Side-chain replacements in a nanobody against a hemerythrin-like protein

The helical site on this hemerythrin-like domain-containing protein from Desulfuromonadia mixes acidic side chains with tyrosines, glycines and small aliphatic groups. A binder must cover the nonpolar surface while giving the neighbouring carboxylates partners for the water they lose. All structures and outcomes here are computed, so every effect on binding is a prediction.

Target: MPFVEWDTSFNTGITQFDEHHQHLVDLLNKTYDDYILGAPDDAFGAVLTGLIEYAGYHFDAEASWMREHSYPKLTEHLREHDSFVLKATRFQQDFQNGNVSISLDVLTFLKTWLKHHILESDADYGRFIRQAE

Starting nanobody: EVQLAESGGGLVEPGGSLRLSCAASGRTFSKTMFGWGRQAPGKQRELVATIYSKGITYYVDSVKGRFTISRDNAKNTVYLQMNSLKPEDTAVYYCNAYGLRRSGRFTDSWGQGTQVTVSS

Co-folded model of the target and the binder:
């Protein structure tokens, strides 16, 4: 059973971002699978780095889209992005420095954050653009 | 700034193979996430394969098992090996780079593209 079970409730209705969201979920599931299978620390850290890199790519695309469409909650949405990047980067740095072991708690935080952000905050811009037609 | 130059496209029969190359310029190649996107007529460009700075790869389901992305940091080159090609793979293929600028902001860059045509 995957760590995050994808279903259609995750879809914003914007194909570009629905594809990005599936990609993020797949990376998180891979990170979890590597953890459960006891992957070496270097392999686990590489997947976490990839997750952070792709999140940045995705967040920049969302920011551009939200600006282009004059999404009224842009500022609040970007604060959620900044908070994630800050926390994820801190986990990565602590892991690389040996200051903390990656644990199920860290993975659960990432899962909870990502699901909430997609299902609430990203769904909101999906509703916004449909109402603006 | 990263400049990207694709090559290796062409016409191929179904089931055939092609290897695309993307020459990347820039001082931060080893820290850059690369990808291959494709754009079929009348469709939006979609990123179908990604290779992260640490070498982890990702593929969309439609190409998984048939396409392989790789990077050669010594040659500043990204490759896409495409096997078992189908008419549905016909598109302009673009190399993509996403990475940190000197200003500390992430940017994404796309090449000019190379045409891949799989005859029906």
């Amino acid at each position: 059973m995957p760590f995050v079970e994808w279903d259609t409730s995750f879809n914003t209705g914007i194909t570009q971002f629905d594809e990005h969201h599936q990609h993020l979920v797949d990376l998180l599931n891979k990170t979890y699978d590597d953890y459960i299978l006891g992957a070496p620390d270097d392999a686990f850290g590489a997947v976490l780095t990839g997750l952070i890199e792709y999140a940045g790519y995705h967040f920049d695309a969302e920011a551009s889209w939200m600006r282009e469409h004059s999404y009224p909650k842009l500022t609040e949405h970007l604060r959620e992005h900044d908070s994630f990047v800050l926390k994820a980067t801190r986990f990565q740095q602590d892991f690389q420095n040996g200051n903390v072991s990656i644990s199920l708690d860290v993975l659960t935080f990432l899962k909870t954050w990502l699901k909430h952000h997609i299902l609430e905050s990203d769904a909101d811009y999906g509703r916004f653009i449909r109402q603006a037609e | 700034e990263v400049q990207l130059a694709e090559s290796g496209g062409g016409l191929v029969e179904p089931g055939g193979s092609l290897r695309l190359s993307c020459a990347a310029s820039g001082r931060t190649f080893s820290k850059t996430m690369f990808g291959w996107g494709r754009q079929a007529p009348g469709k939006q460009r979609e990123l179908v394969a990604t290779i992260y700075s640490k070498g982890i790869t990702y593929y969309v389901d439609s190409v998984k098992g048939r396409f392989t992305i790789s990077r050669d940091n010594a040659k500043n080159t990204v490759y896409l090996q495409m096997n078992s090609l189908k008419p549905e793979d016909t598109a302009v293929y673009y190399c993509n780079a996403y990475g940190l600028r000197r200003s500390g902001r992430f940017t994404d860059s796309w090449g000019q593209g190379t045409q891949v045509t799989v005859s029906s």

Numbering is sequential along each chain and follows no antibody scheme. All replacements are in the binder, and each mutant is made from and compared with the best design so far, initially the starting nanobody.

(1) The CDR2 mutant p.Tyr52Ser, p.Ser53Asn, p.Lys54Trp ranks lower. Originally, binder Tyr52 hydrogen-bonds to target His23 and covers target Leu27, Gly50, Glu53 and Tyr54. Binder Ser53 hydrogen-bonds to target Glu53, and binder Lys54 rests on target Ala46 and Thr49. The mutant has no reliable pose, and the three effects cannot be separated.

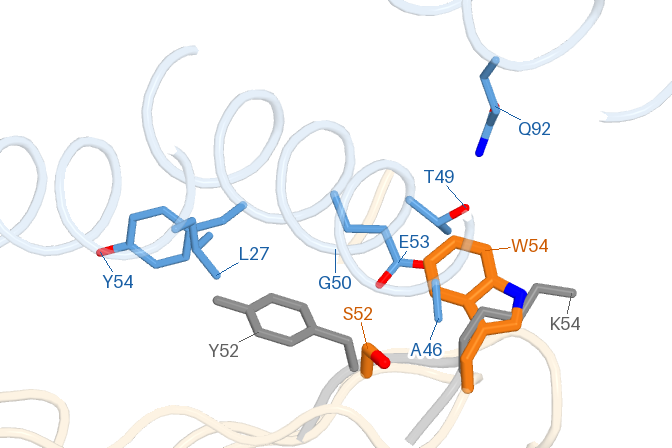
Replacements p.Lys54Trp and p.Tyr52Ser on the earlier pose near target Leu27, Thr49, Glu53 and Tyr54, with old side chains gray, new ones orange and target residues blue. Throughout, dashed lines are the polar contacts of just the one model drawn; only those that persist from model to model count as bonds in the text.

(2) With p.Ile56Ala in CDR2 and p.Tyr98Val and p.Asp108Glu in CDR3, predicted affinity increases greatly, and all three are carried forward. Binder Ala56 still meets target Ala46 and Val47. Binder Val98 gives up tyrosine's hydrogen bonds to target Asp60 and the target backbone, keeping only contact with target Tyr57, to which the longer binder Glu108 now hydrogen-bonds. Binder Arg105 gains a salt bridge to target Asp60 and a hydrogen bond to target Ser64. Binder Phe106 settles on target Tyr57 as binder Leu47 leaves it, and a like-charge approach between binder Glu46 and target Glu19 disappears. Valine may make room for CDR3, although no replacement is isolated.

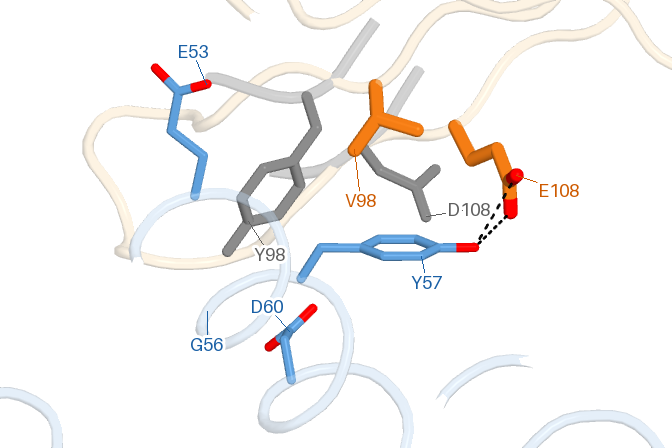
Replacements p.Tyr98Val and p.Asp108Glu with target Glu53, Gly56, Tyr57 and Asp60.

(3) The CDR3 replacement p.Arg101Leu is predicted to improve binding and is retained. Neither arginine nor leucine touches the target consistently, so contacts do not explain the gain.

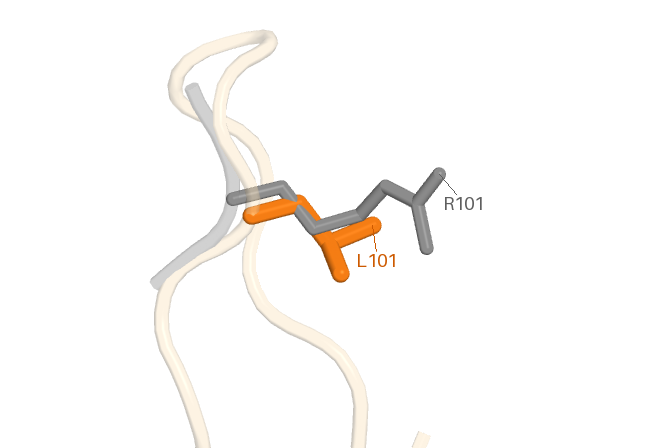
Replacement p.Arg101Leu, with no target residue near enough to draw.

(4) Enlarging a CDR3 ring with p.Phe106Trp ranks worse. Both residues lie on target Gly56, Tyr57 and Asp60 and form a backbone hydrogen bond to that aspartate. The indole also reaches target Glu53, as does binder Lys31, but binder Met33 loses target Tyr57. In this loop, the extra bulk may disturb neighbouring packing.

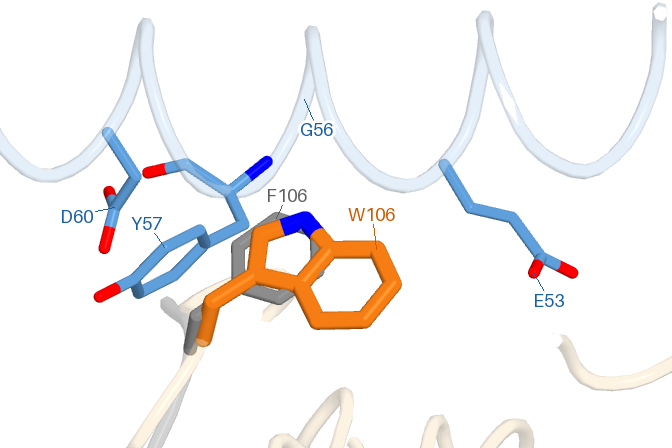
Replacement p.Phe106Trp with target Glu53, Gly56, Tyr57 and Asp60.

(5) Combining p.Val98Tyr, p.Phe106Trp and p.Glu108Asp sharply decreases predicted affinity. All three original CDR3 residues touch target Tyr57, whereas the mutant cannot be placed with confidence. Two large rings may crowd this patch, and the shorter aspartate may miss the hydrogen bond that glutamate makes.

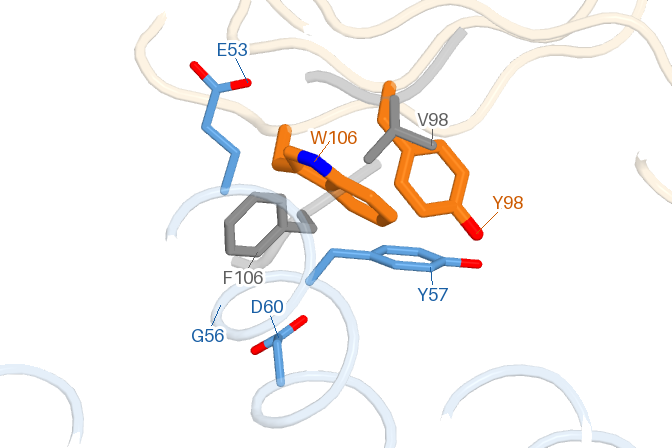
Replacements p.Phe106Trp and p.Val98Tyr on the earlier pose, with target Gly56, Tyr57 and Asp60.

(6) The mutant p.Lys54Arg, p.Val98Phe, p.Gly104Ala ranks far lower. Beforehand, binder Lys54 lies on target Ala46 and Thr49, binder Val98 meets target Tyr57, and binder Gly104 grazes target Asp60. No dependable pose remains. Each replacement adds bulk, and any of them could be responsible.

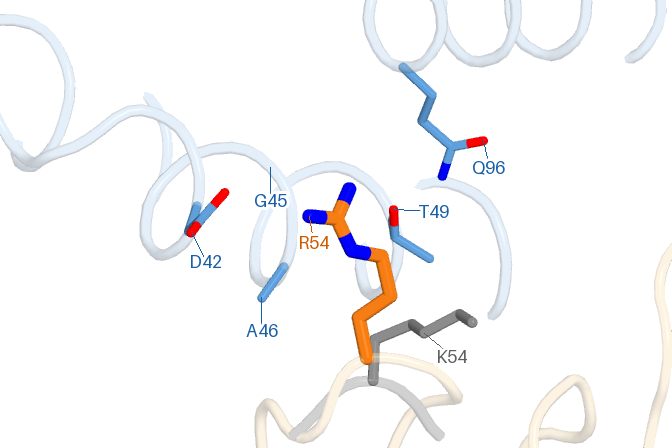
Replacement p.Lys54Arg with target Asp42, Ala46, Thr49 and Gln96.

(7) In CDR2, p.Ser53Pro is predicted to impair binding severely. Serine holds target Glu53 through both backbone and side chain. Proline has neither an amide hydrogen nor a hydroxyl to donate, which plausibly explains why no reliable pose emerges.

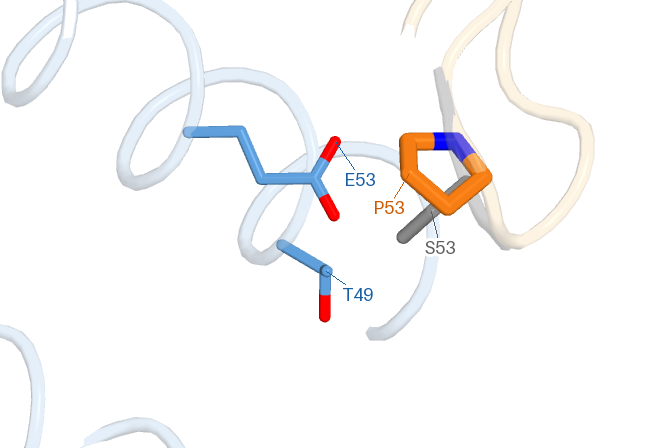
Replacement p.Ser53Pro on the earlier pose, with target Thr49 and Glu53.

(8) At the same position, p.Ser53Asn ranks much worse. Asparagine can donate hydrogen bonds, yet serine's paired bonds to target Glu53 give way to an uncertain pose. The carboxylate seems to need a short donor in a particular orientation.

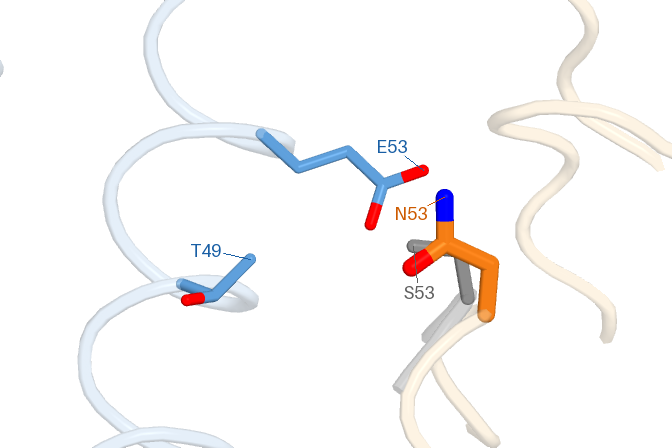
Replacement p.Ser53Asn with target Thr49 and Glu53.

(9) The CDR3 mutant p.Gly104Val is predicted to bind far more weakly. Glycine only brushes target Asp60, and valine makes no persistent contact. So small a difference suggests that the cost lies in loop shape, since glycine allows backbone angles that other residues resist.

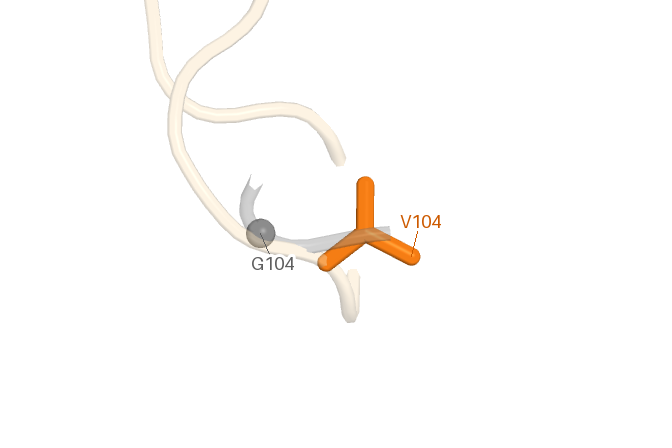
Replacement p.Gly104Val, with no target residue within drawing range.

(10) Predicted affinity decreases steeply with p.Gly104Ile. Isoleucine also lacks glycine's marginal contact with target Asp60. In addition, binder Phe106 loses its backbone hydrogen bond to that aspartate and binder Tyr52 loses target Tyr54, consistent with a distortion that spreads from CDR3.

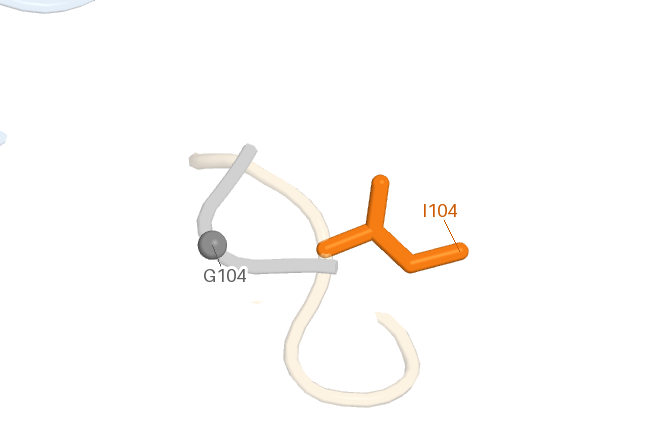
Replacement p.Gly104Ile, with no target residue close enough to show.

(11) The CDR3 mutant p.Gly99Pro, p.Arg102Ser, p.Phe106Trp ranks higher and becomes the best design so far. Binder positions 99 and 102 make no lasting target contact before or after. Binder Trp106 covers target Glu53, Gly56 and Tyr57, and keeps the backbone hydrogen bond to target Asp60 without packing against it. Binder Arg105 loses its bond to target Ser64. Tryptophan alone ranks worse in mutant 4, so the gain apparently depends on one or both companions, perhaps through proline stiffening the loop.

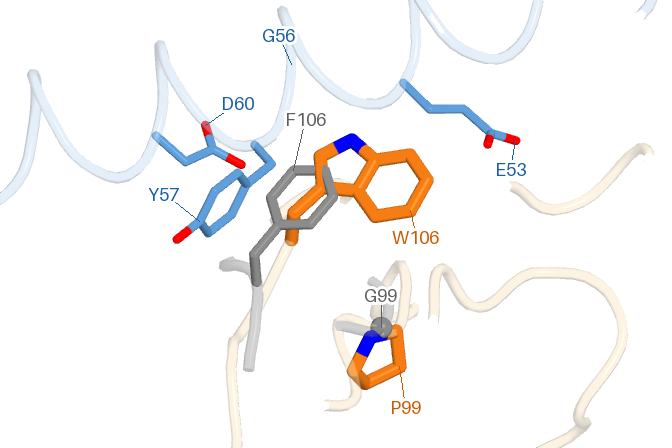
Replacements p.Phe106Trp and p.Gly99Pro with target Glu53, Gly56, Tyr57 and Asp60.

(12) With p.Lys54Val in CDR2, the mutant ranks far worse. Lysine lies against target Ala46 and Thr49, whereas the mutant adopts a different pose in which valine skims target Ser101, Ile102 and Asp105. A short, branched side chain may be unable to replace lysine's long, flexible stem.

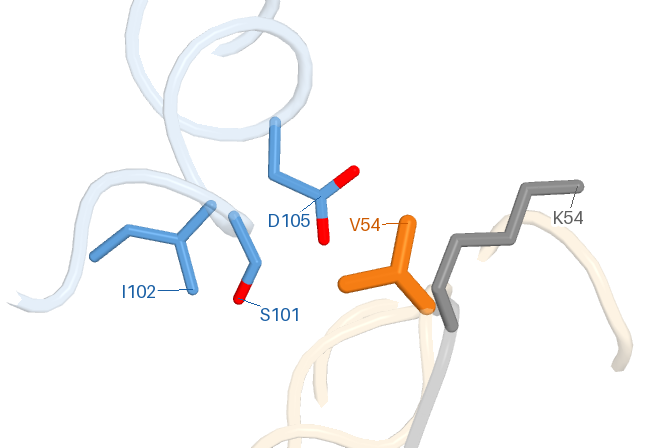
Replacement p.Lys54Val with target Ser101, Ile102 and Asp105, the old binder superposed on the new pose.

(13) The CDR2 replacement p.Tyr52Asn is predicted to impair binding greatly. Tyrosine spans target Leu27, Gly50 and Tyr54 while hydrogen-bonding to target His23, and asparagine yields no trustworthy pose. A small amide probably cannot supply the same reach and nonpolar cover.

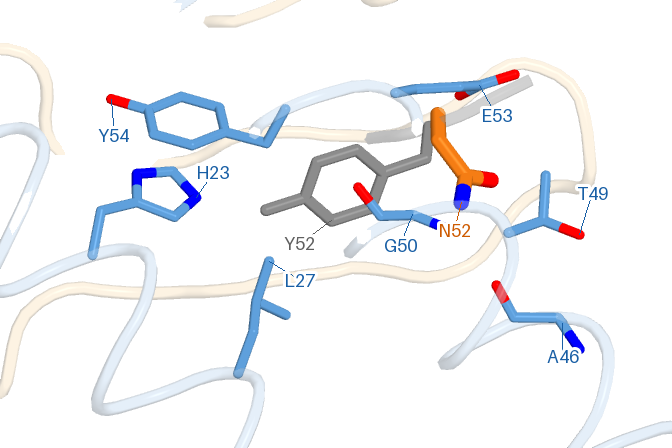
Replacement p.Tyr52Asn on the earlier pose, with target His23, Leu27, Gly50 and Tyr54.

(14) Introducing p.Gly104Asp in CDR3 ranks much lower. Both residues make only glancing contact with target Asp60, so contacts explain little. Charge repulsion is possible, but a need for glycine's backbone freedom would also account for the valine and isoleucine results.

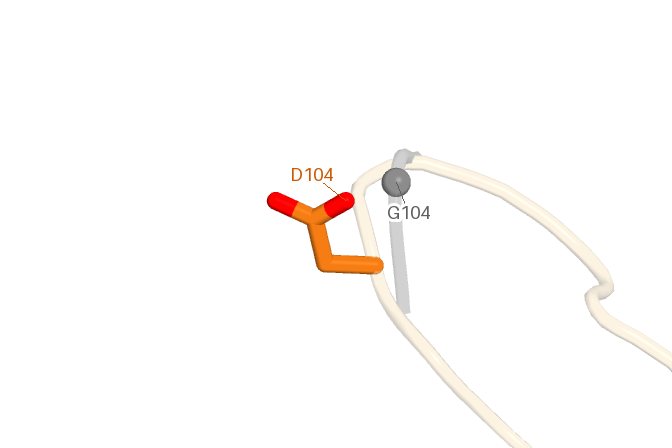
Replacement p.Gly104Asp, with no target residue near enough to appear.

(15) The CDR2 mutant p.Ser53Tyr is predicted to bind much more weakly. The backbone hydrogen bond to target Glu53 survives, but the side-chain bond is lost. As with proline and asparagine, the likely deficit is serine's closely held hydroxyl.

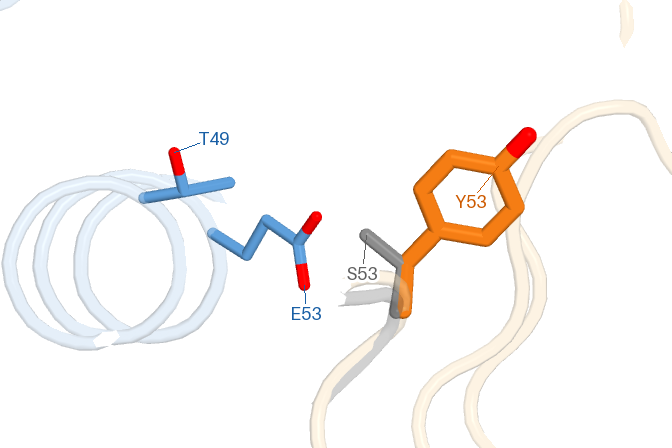
Replacement p.Ser53Tyr with target Thr49 and Glu53.

(16) Together, p.Ser53Tyr, p.Tyr58Arg and p.Trp106Phe rank far lower, with no credible pose. Beforehand, binder Ser53 and Trp106 both engage target Glu53, while binder Tyr58 in CDR2 packs against target His23 and Asp26 and hydrogen-bonds to the latter. Because p.Ser53Tyr is very costly alone, the other two replacements cannot be judged.

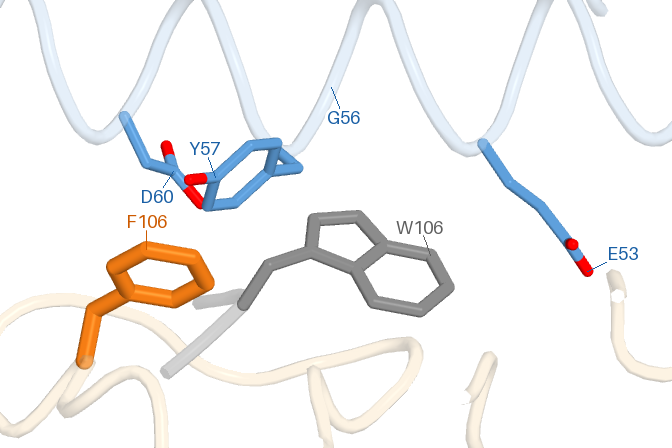
Replacement p.Trp106Phe on the earlier pose, with target Glu53, Gly56, Tyr57 and Asp60.

(17) For p.Tyr52Asn, p.Tyr58Val and p.Arg105Tyr, predicted affinity decreases sharply. The mutant removes both CDR2 rings beside target His23 and the charge that pairs with target Asp60, and its pose is unresolved. Binder Arg105 also lies near the like-charged target Arg67, but any benefit of removing that repulsion is hidden, since p.Tyr52Asn alone causes a large drop.

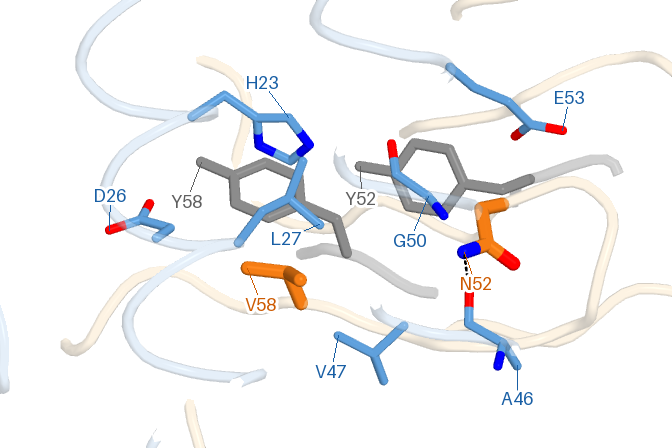
Replacements p.Tyr52Asn and p.Tyr58Val with target His23, Asp26, Leu27 and Gly50.

(18) The CDR2 mutant p.Thr50Met, p.Tyr52Asn, p.Tyr58Ser ranks much worse. Binder Met50 packs against target His23 and Tyr54, where threonine only grazes the histidine. Binder Ser58 gains hydrogen bonds to target His23 but lacks tyrosine's bond to target Asp26, and binder Asn52 retains only target Gly50. The framework approaches target Glu19, bringing the like-charged binder Glu46 close. Binder Met33 loses target Tyr54, binder Ala56 loses target Ala46, and binder Ser53 loses its backbone bond to target Glu53. The new contacts apparently cannot compensate.

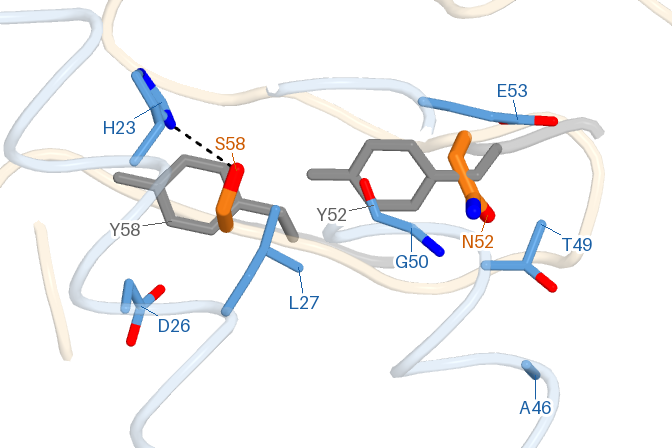
Replacements p.Tyr52Asn and p.Tyr58Ser with target His23, Asp26, Leu27 and Gly50.

The best design overall is mutant 11, which ranks far higher than the start and has a confidently predicted interface. It carries p.Ile56Ala, p.Tyr98Val, p.Gly99Pro, p.Arg101Leu, p.Arg102Ser, p.Phe106Trp and p.Asp108Glu.

Final nanobody: EVQLAESGGGLVEPGGSLRLSCAASGRTFSKTMFGWGRQAPGKQRELVATIYSKGATYYVDSVKGRFTISRDNAKNTVYLQMNSLKPEDTAVYYCNAVPLLSSGRWTESWGQGTQVTVSS

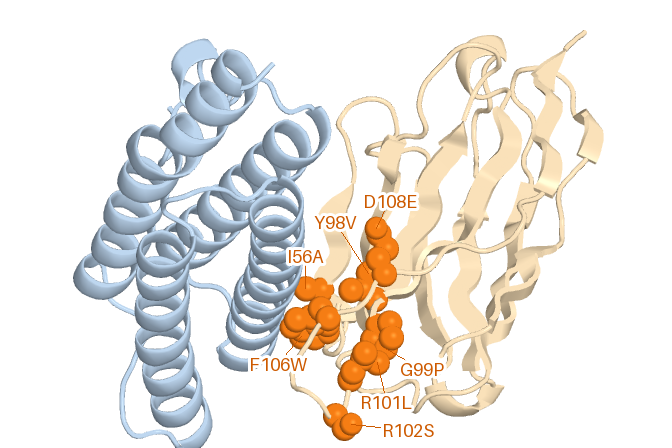
The final complex, with the target pale blue, the binder pale orange and side chains that differ from the start as orange spheres.

In CDR2, the predictions favor a large ring with a polar tip at binder position 52, covering target Leu27, Gly50 and Tyr54 and bonding to target His23. They also favor serine at binder position 53 for target Glu53, and lysine at binder position 54 along target Ala46 and Thr49. Binder Met33, Ala56 and Tyr58 complete this surface, though none is tested alone.

Around target Tyr57, the favored CDR3 combines compact binder Val98, hydrogen-bonding Glu108 and an aromatic residue at 106, while binder Arg105 pairs with target Asp60. Away from the contact surface, the predictions prefer leucine to arginine at binder position 101. They favor tryptophan at binder position 106 only in the loop carrying Pro99 and Ser102. They disfavor replacing binder Ser53 or Gly104, shrinking binder Tyr52 or Lys54 and, less certainly, placing a ring at binder position 98.